Target: PARP-type domain-containing protein from Candidatus Rokubacteria bacterium.

Target sequence (possibly a single domain of the protein): MDEDVARQLIHQKLHEGRLPRSRAVDIWVAPGDGQVCDGCGTAIARKQQIVWGIATRDRTSLQFHEDCFQIWDAERLVLAPREPDGGKSPA

Starting nanobody (VHH), numbered sequentially along the chain: EVQLVESGGGLVQPGGSLRLSCAASGRTSSTIVLGWFRQAPGKGRELVASIVVSSDDTYYPDSVEGRFTISRDNAKRMVYLQMNSLRAEDTAVYYCAAGVELPSGGVDTYWGQGTQVTVSS

Predicted starting complex, target first:
Amino acid sequence: MDEDVARQLIHQKLHEGRLPRSRAVDIWVAPGDGQVCDGCGTAIARKQQIVWGIATRDRTSLQFHEDCFQIWDAERLVLAPREPDGGKSPA
Amino acid sequence: EVQLVESGGGLVQPGGSLRLSCAASGRTSSTIVLGWFRQAPGKGRELVASIVVSSDDTYYPDSVEGRFTISRDNAKRMVYLQMNSLRAEDTAVYYCAAGVELPSGGVDTYWGQGTQVTVSS
């Protein structure tokens, strides 16, 4: 997957509320075995790394390509504040 | 160098309960999370329960929330998964896992051999 395409998809999902904005805890890393990436939607192959995590506020289980995890983690932090009911942050 | 050995899998009817156990050995001092994953036929592994070593905070995906409970006995180096109200879709190989912080600052995952859980009438 082209990194620019993956970034666009992840940004769109964050904007639409289809990915959580809270930080991930409980991080696990291993080789993939065909799981579907929550970021870009493509399979995570055995030659690639999968990152699992739990979004703190949503309690949502997440799985990403390693690159997609990095993109998601960066994009969630720099997203402009949304309307007050959706703009809650940890501080 | 964490070694994990699961036990307690088996055949159980829908609505039944089962308790999985995991014995941890080896170098466990760098372990930051303990957890249970499962893998159904034709699917990749998925997280079903975890516990953060420093705080004992637990996490569960929606599919098992309220039915599964992870716990541990640090003195015995044991991790447990209590599974209640089992359903056919819970049929899978269940793996104990340890998330280990590496000196480089990364995280690596160690796995047990897996134990089969089959929920069938």
């Amino acid at each position: 997957m082209d990194e620019d395409v993956a970034r666009q998809l992840i940004h769109q999902k964050l904007h639409e509320g289809r990915l959580p904005r809270s930080r991930a805890v409980d991080i696990w890393v291993a080789p993939g075995d065909g799981q579907v990436c929550d970021g870009c939607g493509t399979a995570i192959a055995r030659k690639q790394q999968i990152v699992w995590g739990i979004a703190t506020r949503d309690r949502t289980s997440l799985q990403f390509h390693e690159d997609c995890f990095q993109i998601w983690d960066a994009e969630r932090l720099v997203l402009a504040p949304r309307e007050p009911d959706g703009g809650k942050s940890p501080a | 160098e964490v070694q994990l050995v699961e036990s307690g899998g088996g055949l159980v009817q829908p609505g039944g309960s089962l308790r999985l156990s995991c014995a941890a050995s080896g170098r466990t001092s760098s372990t930051i999370v303990l957890g249970w994953f499962r893998q159904a036929p034709g699917k990749g592994r998925e997280l079903v329960a975890s516990i953060v070593v420093s705080s004992d905070d637990t996490y569960y995906p929606d599919s098992v929330e309220g039915r599964f409970t992870i716990s541990r006995d640090n003195a015995k180096r044991m991790v447990y998964l209590q599974m209640n109200s089992l359903r056919a879709e819970d049929t899978a190989v269940y793996y104990c896992a340890a998330g280990v912080e590496l000196p480089s600052g990364g995280v690596d995952t160690y796995w047990g051999q897996g134990t089969q859980v089959t929920v069938s009438s």

All structures and effects on binding described here were predicted by computation, and none was measured.

## Variant 1: G99D

The CDR3 mutation G99D gave weaker predicted binding than the starting design, which served as the first baseline. The glycine had only grazed target W28, and with aspartate in its place the nanobody could not be positioned reliably on the target. A carboxylate is costly to pull out of water and may have been poorly suited to a spot beside the tryptophan ring.

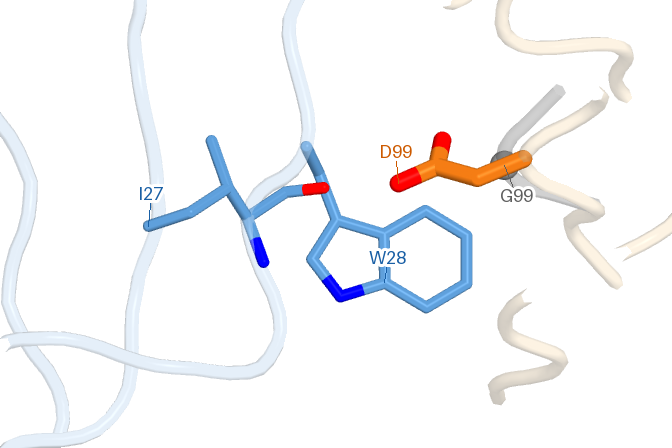
G99D laid onto the baseline pose near target I27 and W28, with the old side chain in gray, the new one in orange and target residues in blue. Only one of the repeated predictions is pictured each time, with dashes for its possible hydrogen bonds; the text goes by what most predictions agree on, which may be fewer bonds.

## Variant 2: L34N

L34N, in CDR1, left predicted binding about the same and was not kept. Leucine and asparagine each made only marginal contact with target W28. Elsewhere, framework R45 came to rest against target W52, without evident benefit. The side chain at position 34 usually points into a nanobody's own core, which could explain why the change in polarity mattered so little at the interface.

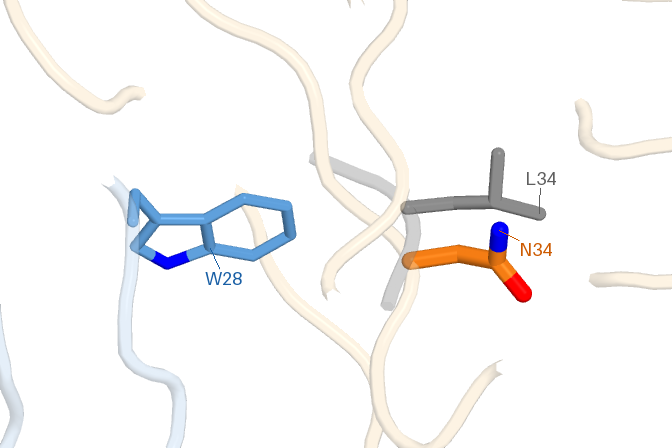
Binder mutation L34N, shown with target W28.

## Variant 3: D108F

With D108F in CDR3, the design was far inferior to the baseline by the score. The aspartate had just brushed target V29, and the phenylalanine variant had no dependable binding mode. Such a faint original contact does not explain so large a loss, although a bulky hydrophobic ring in place of a small charged group might have disturbed the loop.

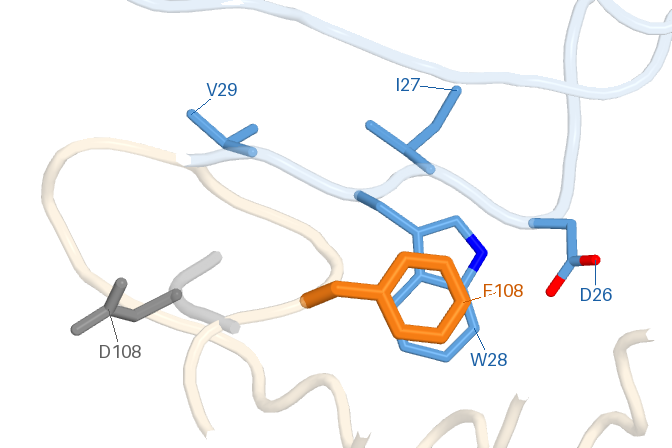
D108F superimposed on the baseline pose, with target D26, I27, W28 and V29.

## Variant 4: Y59M

Predicted binding weakened with the CDR2 mutation Y59M. The binder's tyrosine had lain against target V25, D26 and I54, whereas the methionine variant's placement was uncertain. Methionine is hydrophobic but narrow and flexible, so it probably could not stand in for the broad, rigid face of an aromatic ring on this patch.

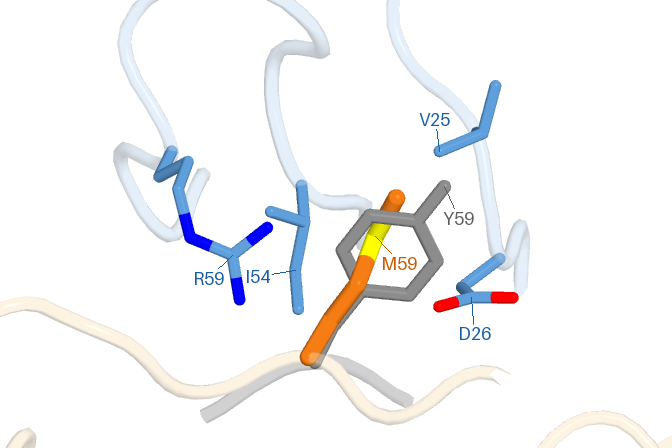
Binder mutation Y59M beside target V25, D26, I54 and R59.

## Variant 5: G35R

G35R, at the end of CDR1, made predicted binding much weaker. The glycine had been in light contact with target W28, and no trustworthy complex emerged with arginine. Binder V33, F37 and A97 all pressed on that same tryptophan in the baseline, which suggests that the absence of a side chain at position 35 left room for the ring. A long, charged arginine would be expected to crowd that space.

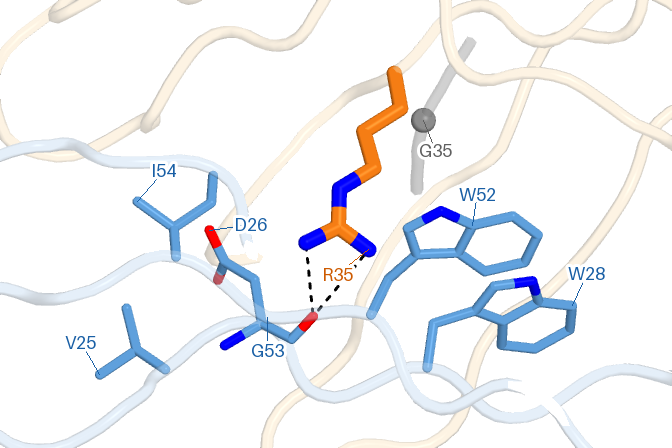
G35R with target V25, D26, W28, W52, G53 and I54.

## Variant 6: Y59V

The Y59V variant was inferior by the score. The CDR2 tyrosine's contacts with target V25, D26 and I54 gave way to an arrangement too uncertain to interpret. Short, branched valine presumably could not span the same surface. Together with the methionine result, this implied that hydrophobicity alone was not enough at binder position 59.

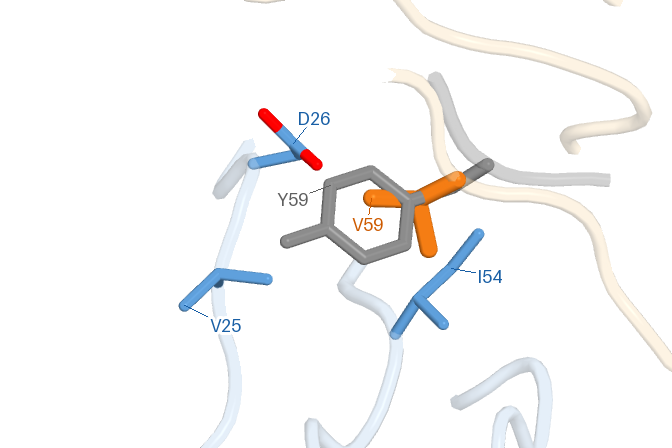
Binder mutation Y59V near target V25, D26 and I54.

## Variant 7: A97W

Much weaker predicted binding followed A97W, at the base of CDR3. The alanine's methyl group had sat against target W28, and the tryptophan variant found no well-defined position on the target. The likely cause was crowding, with the new indole competing for space that the target's own indole occupied.

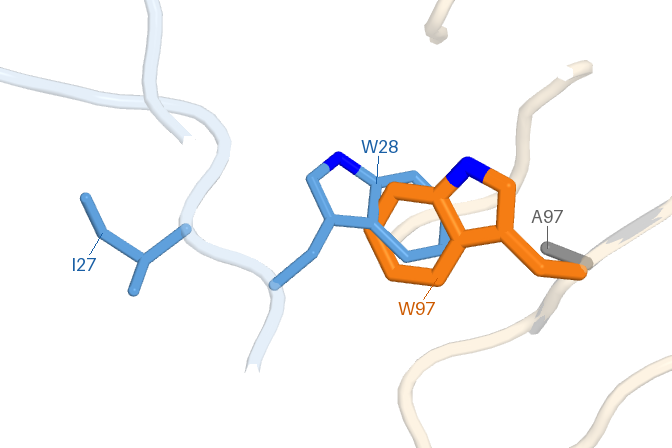
A97W overlaid on the baseline pose, with target I27 and W28.

## Variant 8: T109N

T109N, in CDR3, was inferior by the score, so the starting design remained the baseline. The threonine had both leaned on target W28 and hydrogen-bonded to the backbone of target V29. With asparagine, the complex could not be modelled with confidence. Asparagine can also form hydrogen bonds, but it lacks threonine's methyl group and holds its polar atoms farther out, which may have spoiled the fit.

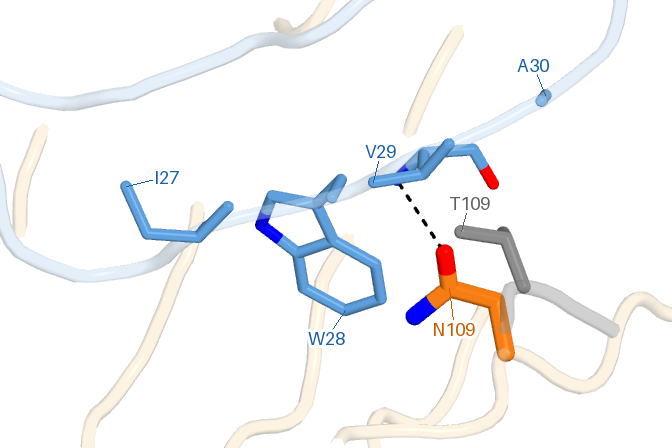
T109N alongside target I27, W28, V29 and A30.

## Variant 9: G99S

G99S made predicted binding much stronger and became the new baseline. Where the CDR3 glycine had only skimmed target W28, serine nestled against it and formed a hydrogen bond to the backbone of target I27. Its small, neutral hydroxyl apparently suited a site where the larger, charged aspartate had not.

The rest of the interface shifted too. Binder D57 gained a salt bridge with target R59, and binder V107 and T109 settled against target I27 and V29, respectively, while the hydrogen bond from binder S50 to target D26 was lost. Some of the benefit may therefore have come from a wider reseating of the nanobody.

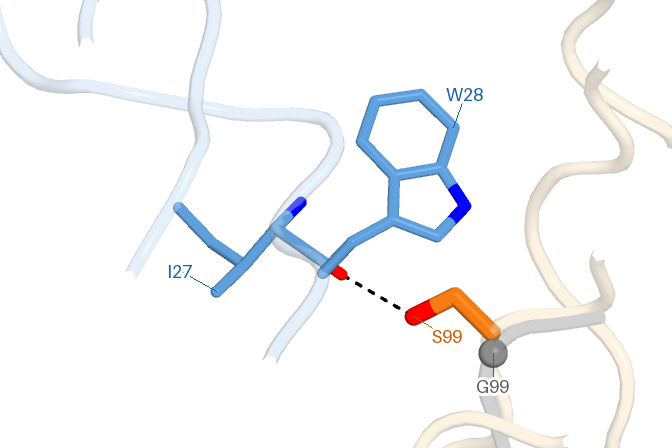
G99S next to target I27 and W28.

## Variant 10: S55T

Adding S55T to the G99S baseline made no appreciable difference to predicted binding, and the mutation was not carried forward. Neither serine nor threonine at this CDR2 position made a lasting contact with the target, so the extra methyl group presumably had nothing to engage.

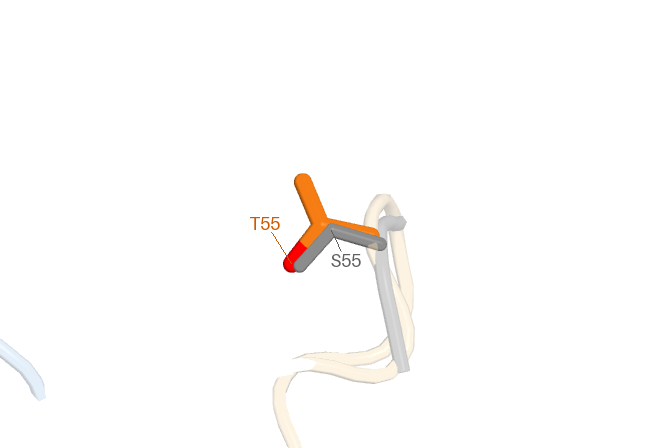
S55T, with no target residue close enough to be drawn.

## Variant 11: S104G

By the score, S104G was about level with the baseline, which stayed as it was. This CDR3 residue had no consistent contact with the target before or after the mutation. The hydroxyl appeared dispensable, and any flexibility added by glycine had little visible effect.

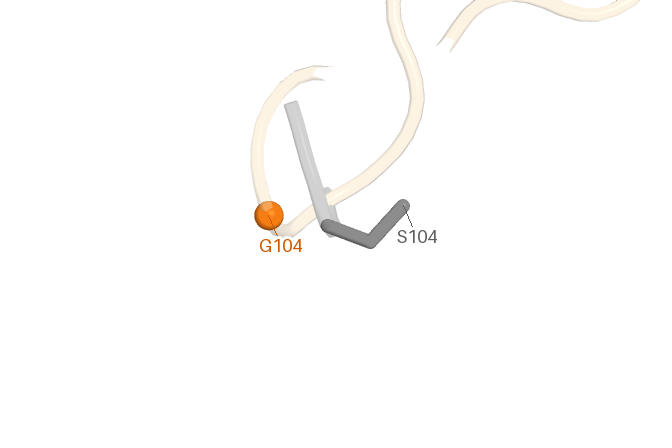
The site of S104G, too far from the target for any of its residues to be shown.

## Variant 12: S50A

Predicted binding was much weaker with S50A in CDR2. The serine had made only glancing contacts with target D26, W28 and I54, yet the alanine variant could not be placed reliably. Those contacts do not account for the size of the loss, particularly as the hydrogen bond to target D26 had already gone with G99S. The hydroxyl may have helped to organize nearby residues.

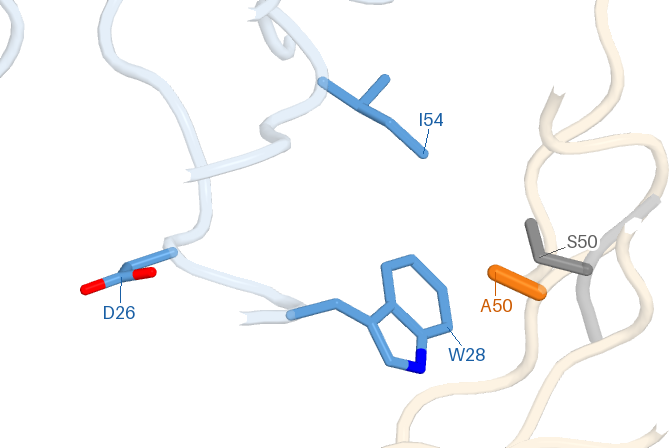
S50A with target D26, W28 and I54.

## Variant 13: T109M

The CDR3 mutation T109M proved far inferior by the score. In this baseline, threonine lay against target V29 and hydrogen-bonded to its backbone, while methionine yielded no convincing complex. Methionine is longer and has no hydroxyl to offer. Since asparagine had also fared poorly, the position seemed to need threonine's combination of compact shape and hydrogen bonding.

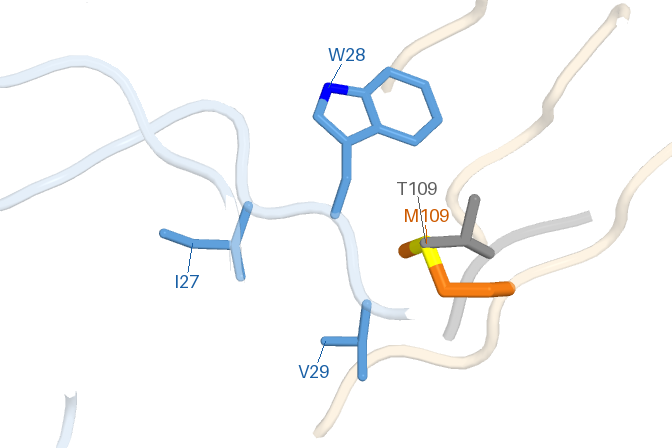
T109M beside target I27, W28 and V29.

## Variant 14: Y59W

Y59W strengthened predicted binding and was kept, making G99S/Y59W the baseline. In the G99S design, the CDR2 tyrosine had rested on target I54 and S61, with hydrogen bonds to both the side chain and the backbone of that serine. Tryptophan gave up those bonds but still covered target I54 and S61, and it also lay against target R59 and hydrogen-bonded to its backbone. The larger aromatic surface and the new backbone bond probably outweighed what was lost.

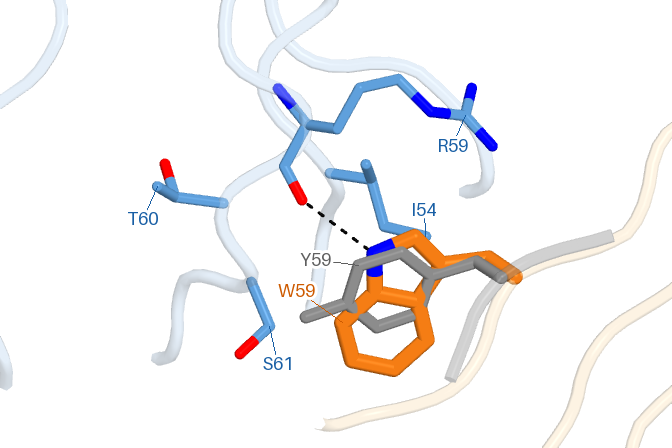
Binder mutation Y59W with target I54, R59, T60 and S61.

## Variant 15: W59G

With W59G, predicted binding became much weaker. The tryptophan's close fit against target I54, R59 and S61 and its backbone hydrogen bond were replaced by faint contacts with target D26, I54 and R59.

Nearby, binder L47 moved against target I54, and binder S50 both contacted and hydrogen-bonded to target D26. In CDR3, however, V107 and T109 lost their packing against target I27 and V29. Removing the ring thus seemed to loosen more than its own patch, and the new contacts did not compensate.

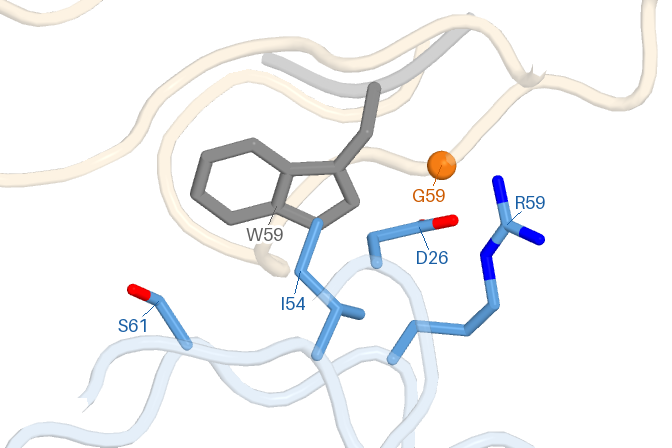
Binder mutation W59G near target D26, I54, R59 and S61.

## Variant 16: D56G

D56G, in CDR2, left predicted binding essentially unchanged and was not adopted. Neither residue at position 56 engaged the target steadily. The neighboring binder residue D57 did lose its salt bridge with target R59, which suggests that this charge pair contributed little, or that its loss was offset in some other way.

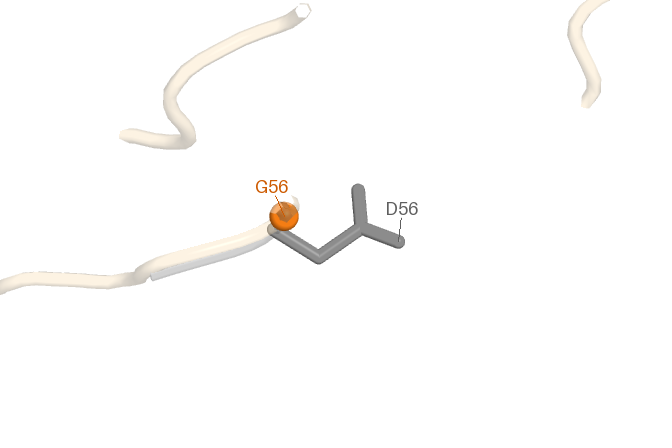
D56G, with no target residue within drawing range.

## Variant 17: W59I

W59I was far inferior to the baseline by the score. Isoleucine kept the contact with target I54 but lost the tryptophan's contacts with target R59 and S61, including the backbone hydrogen bond. The salt bridge from binder D57 to target R59 also disappeared. Binder S50 regained its hydrogen bond to target D26, binder V107 picked up target V29, and binder T109 shifted its packing from target V29 to W28. As with methionine and valine, a nonaromatic side chain appeared unable to do the work of a broad ring.

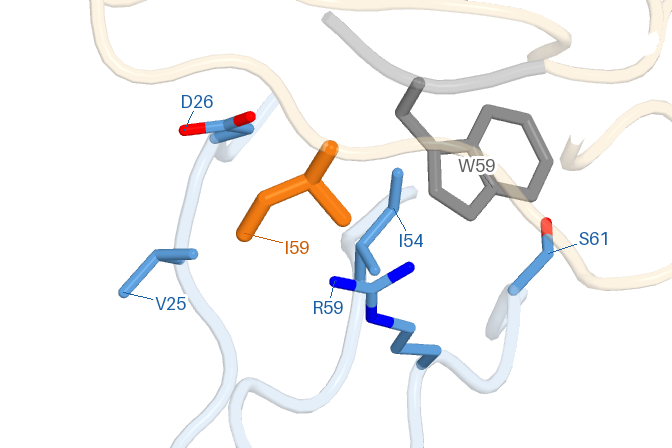
Binder mutation W59I with target V25, D26, I54, R59 and S61.

## Variant 18: V52R

Predicted binding grew stronger with the CDR2 mutation V52R, which was retained. Valine had scarcely reached target D26, whereas arginine formed a salt bridge with it. The gain plausibly came from giving that carboxylate a long, positively charged partner in place of a short nonpolar neighbor.

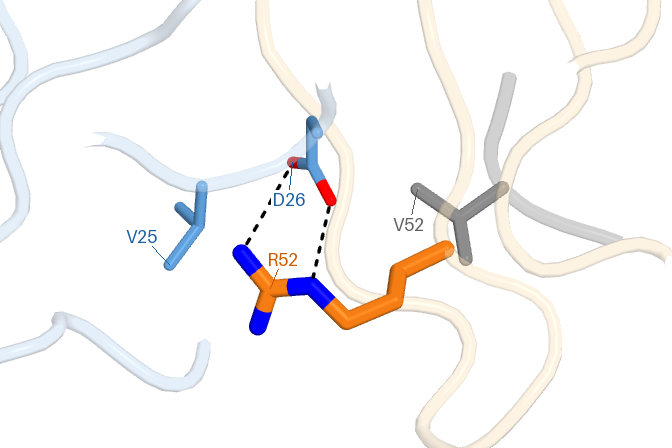
Binder mutation V52R beside target V25 and D26.

## The best design and what the predictions favor

The best design was V52R/Y59W/G99S. Its predicted binding was much stronger than that of the starting nanobody, and its interface was modelled with confidence.

Final sequence: EVQLVESGGGLVQPGGSLRLSCAASGRTSSTIVLGWFRQAPGKGRELVASIRVSSDDTWYPDSVEGRFTISRDNAKRMVYLQMNSLRAEDTAVYYCAASVELPSGGVDTYWGQGTQVTVSS

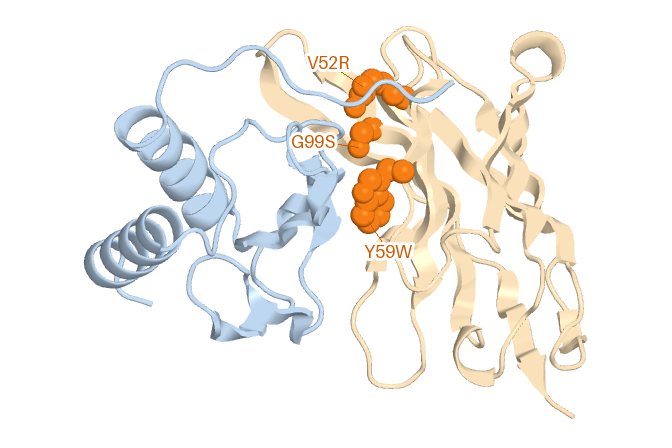
The whole final complex, with the target in pale blue, the binder in pale orange and the side chains changed by V52R/Y59W/G99S as orange spheres.

The predictions favor a binder that surrounds target W28 while leaving room for its ring. In the final design, binder V33, F37, L47, A97 and S99 lined this site, with F37 and W111 also covering target W52. Small residues are preferred at binder positions 35 and 97, where arginine and tryptophan, respectively, were heavily penalized.

Hydrogen bonds to the target's backbone are favored along the same stretch. Binder S99 bonded to target I27, and binder T109 and W111 to target V29, with binder V107 adding nonpolar contact to target I27. Compact hydroxyl side chains did best among those tried at positions 99 and 109. Framework Q39 and R45 supplied further hydrogen bonds to target D33 and Q35, although no framework position was tested by mutation.

In CDR2, the predictions favor a large aromatic residue at position 59, with tryptophan ahead of tyrosine, to cover target I54, R59 and S61. They also favor arginine at binder position 52, opposite target D26.

The binder changes they disfavor are nonaromatic residues at 59, bulk at 35 or 97, aspartate at 99, and asparagine or methionine at 109. S50A and D108F were also costly despite the slight contacts of the original residues, so a light contact does not mark a position as free to change. The mutations tried at binder positions 34, 55, 56 and 104 made little difference to predicted binding.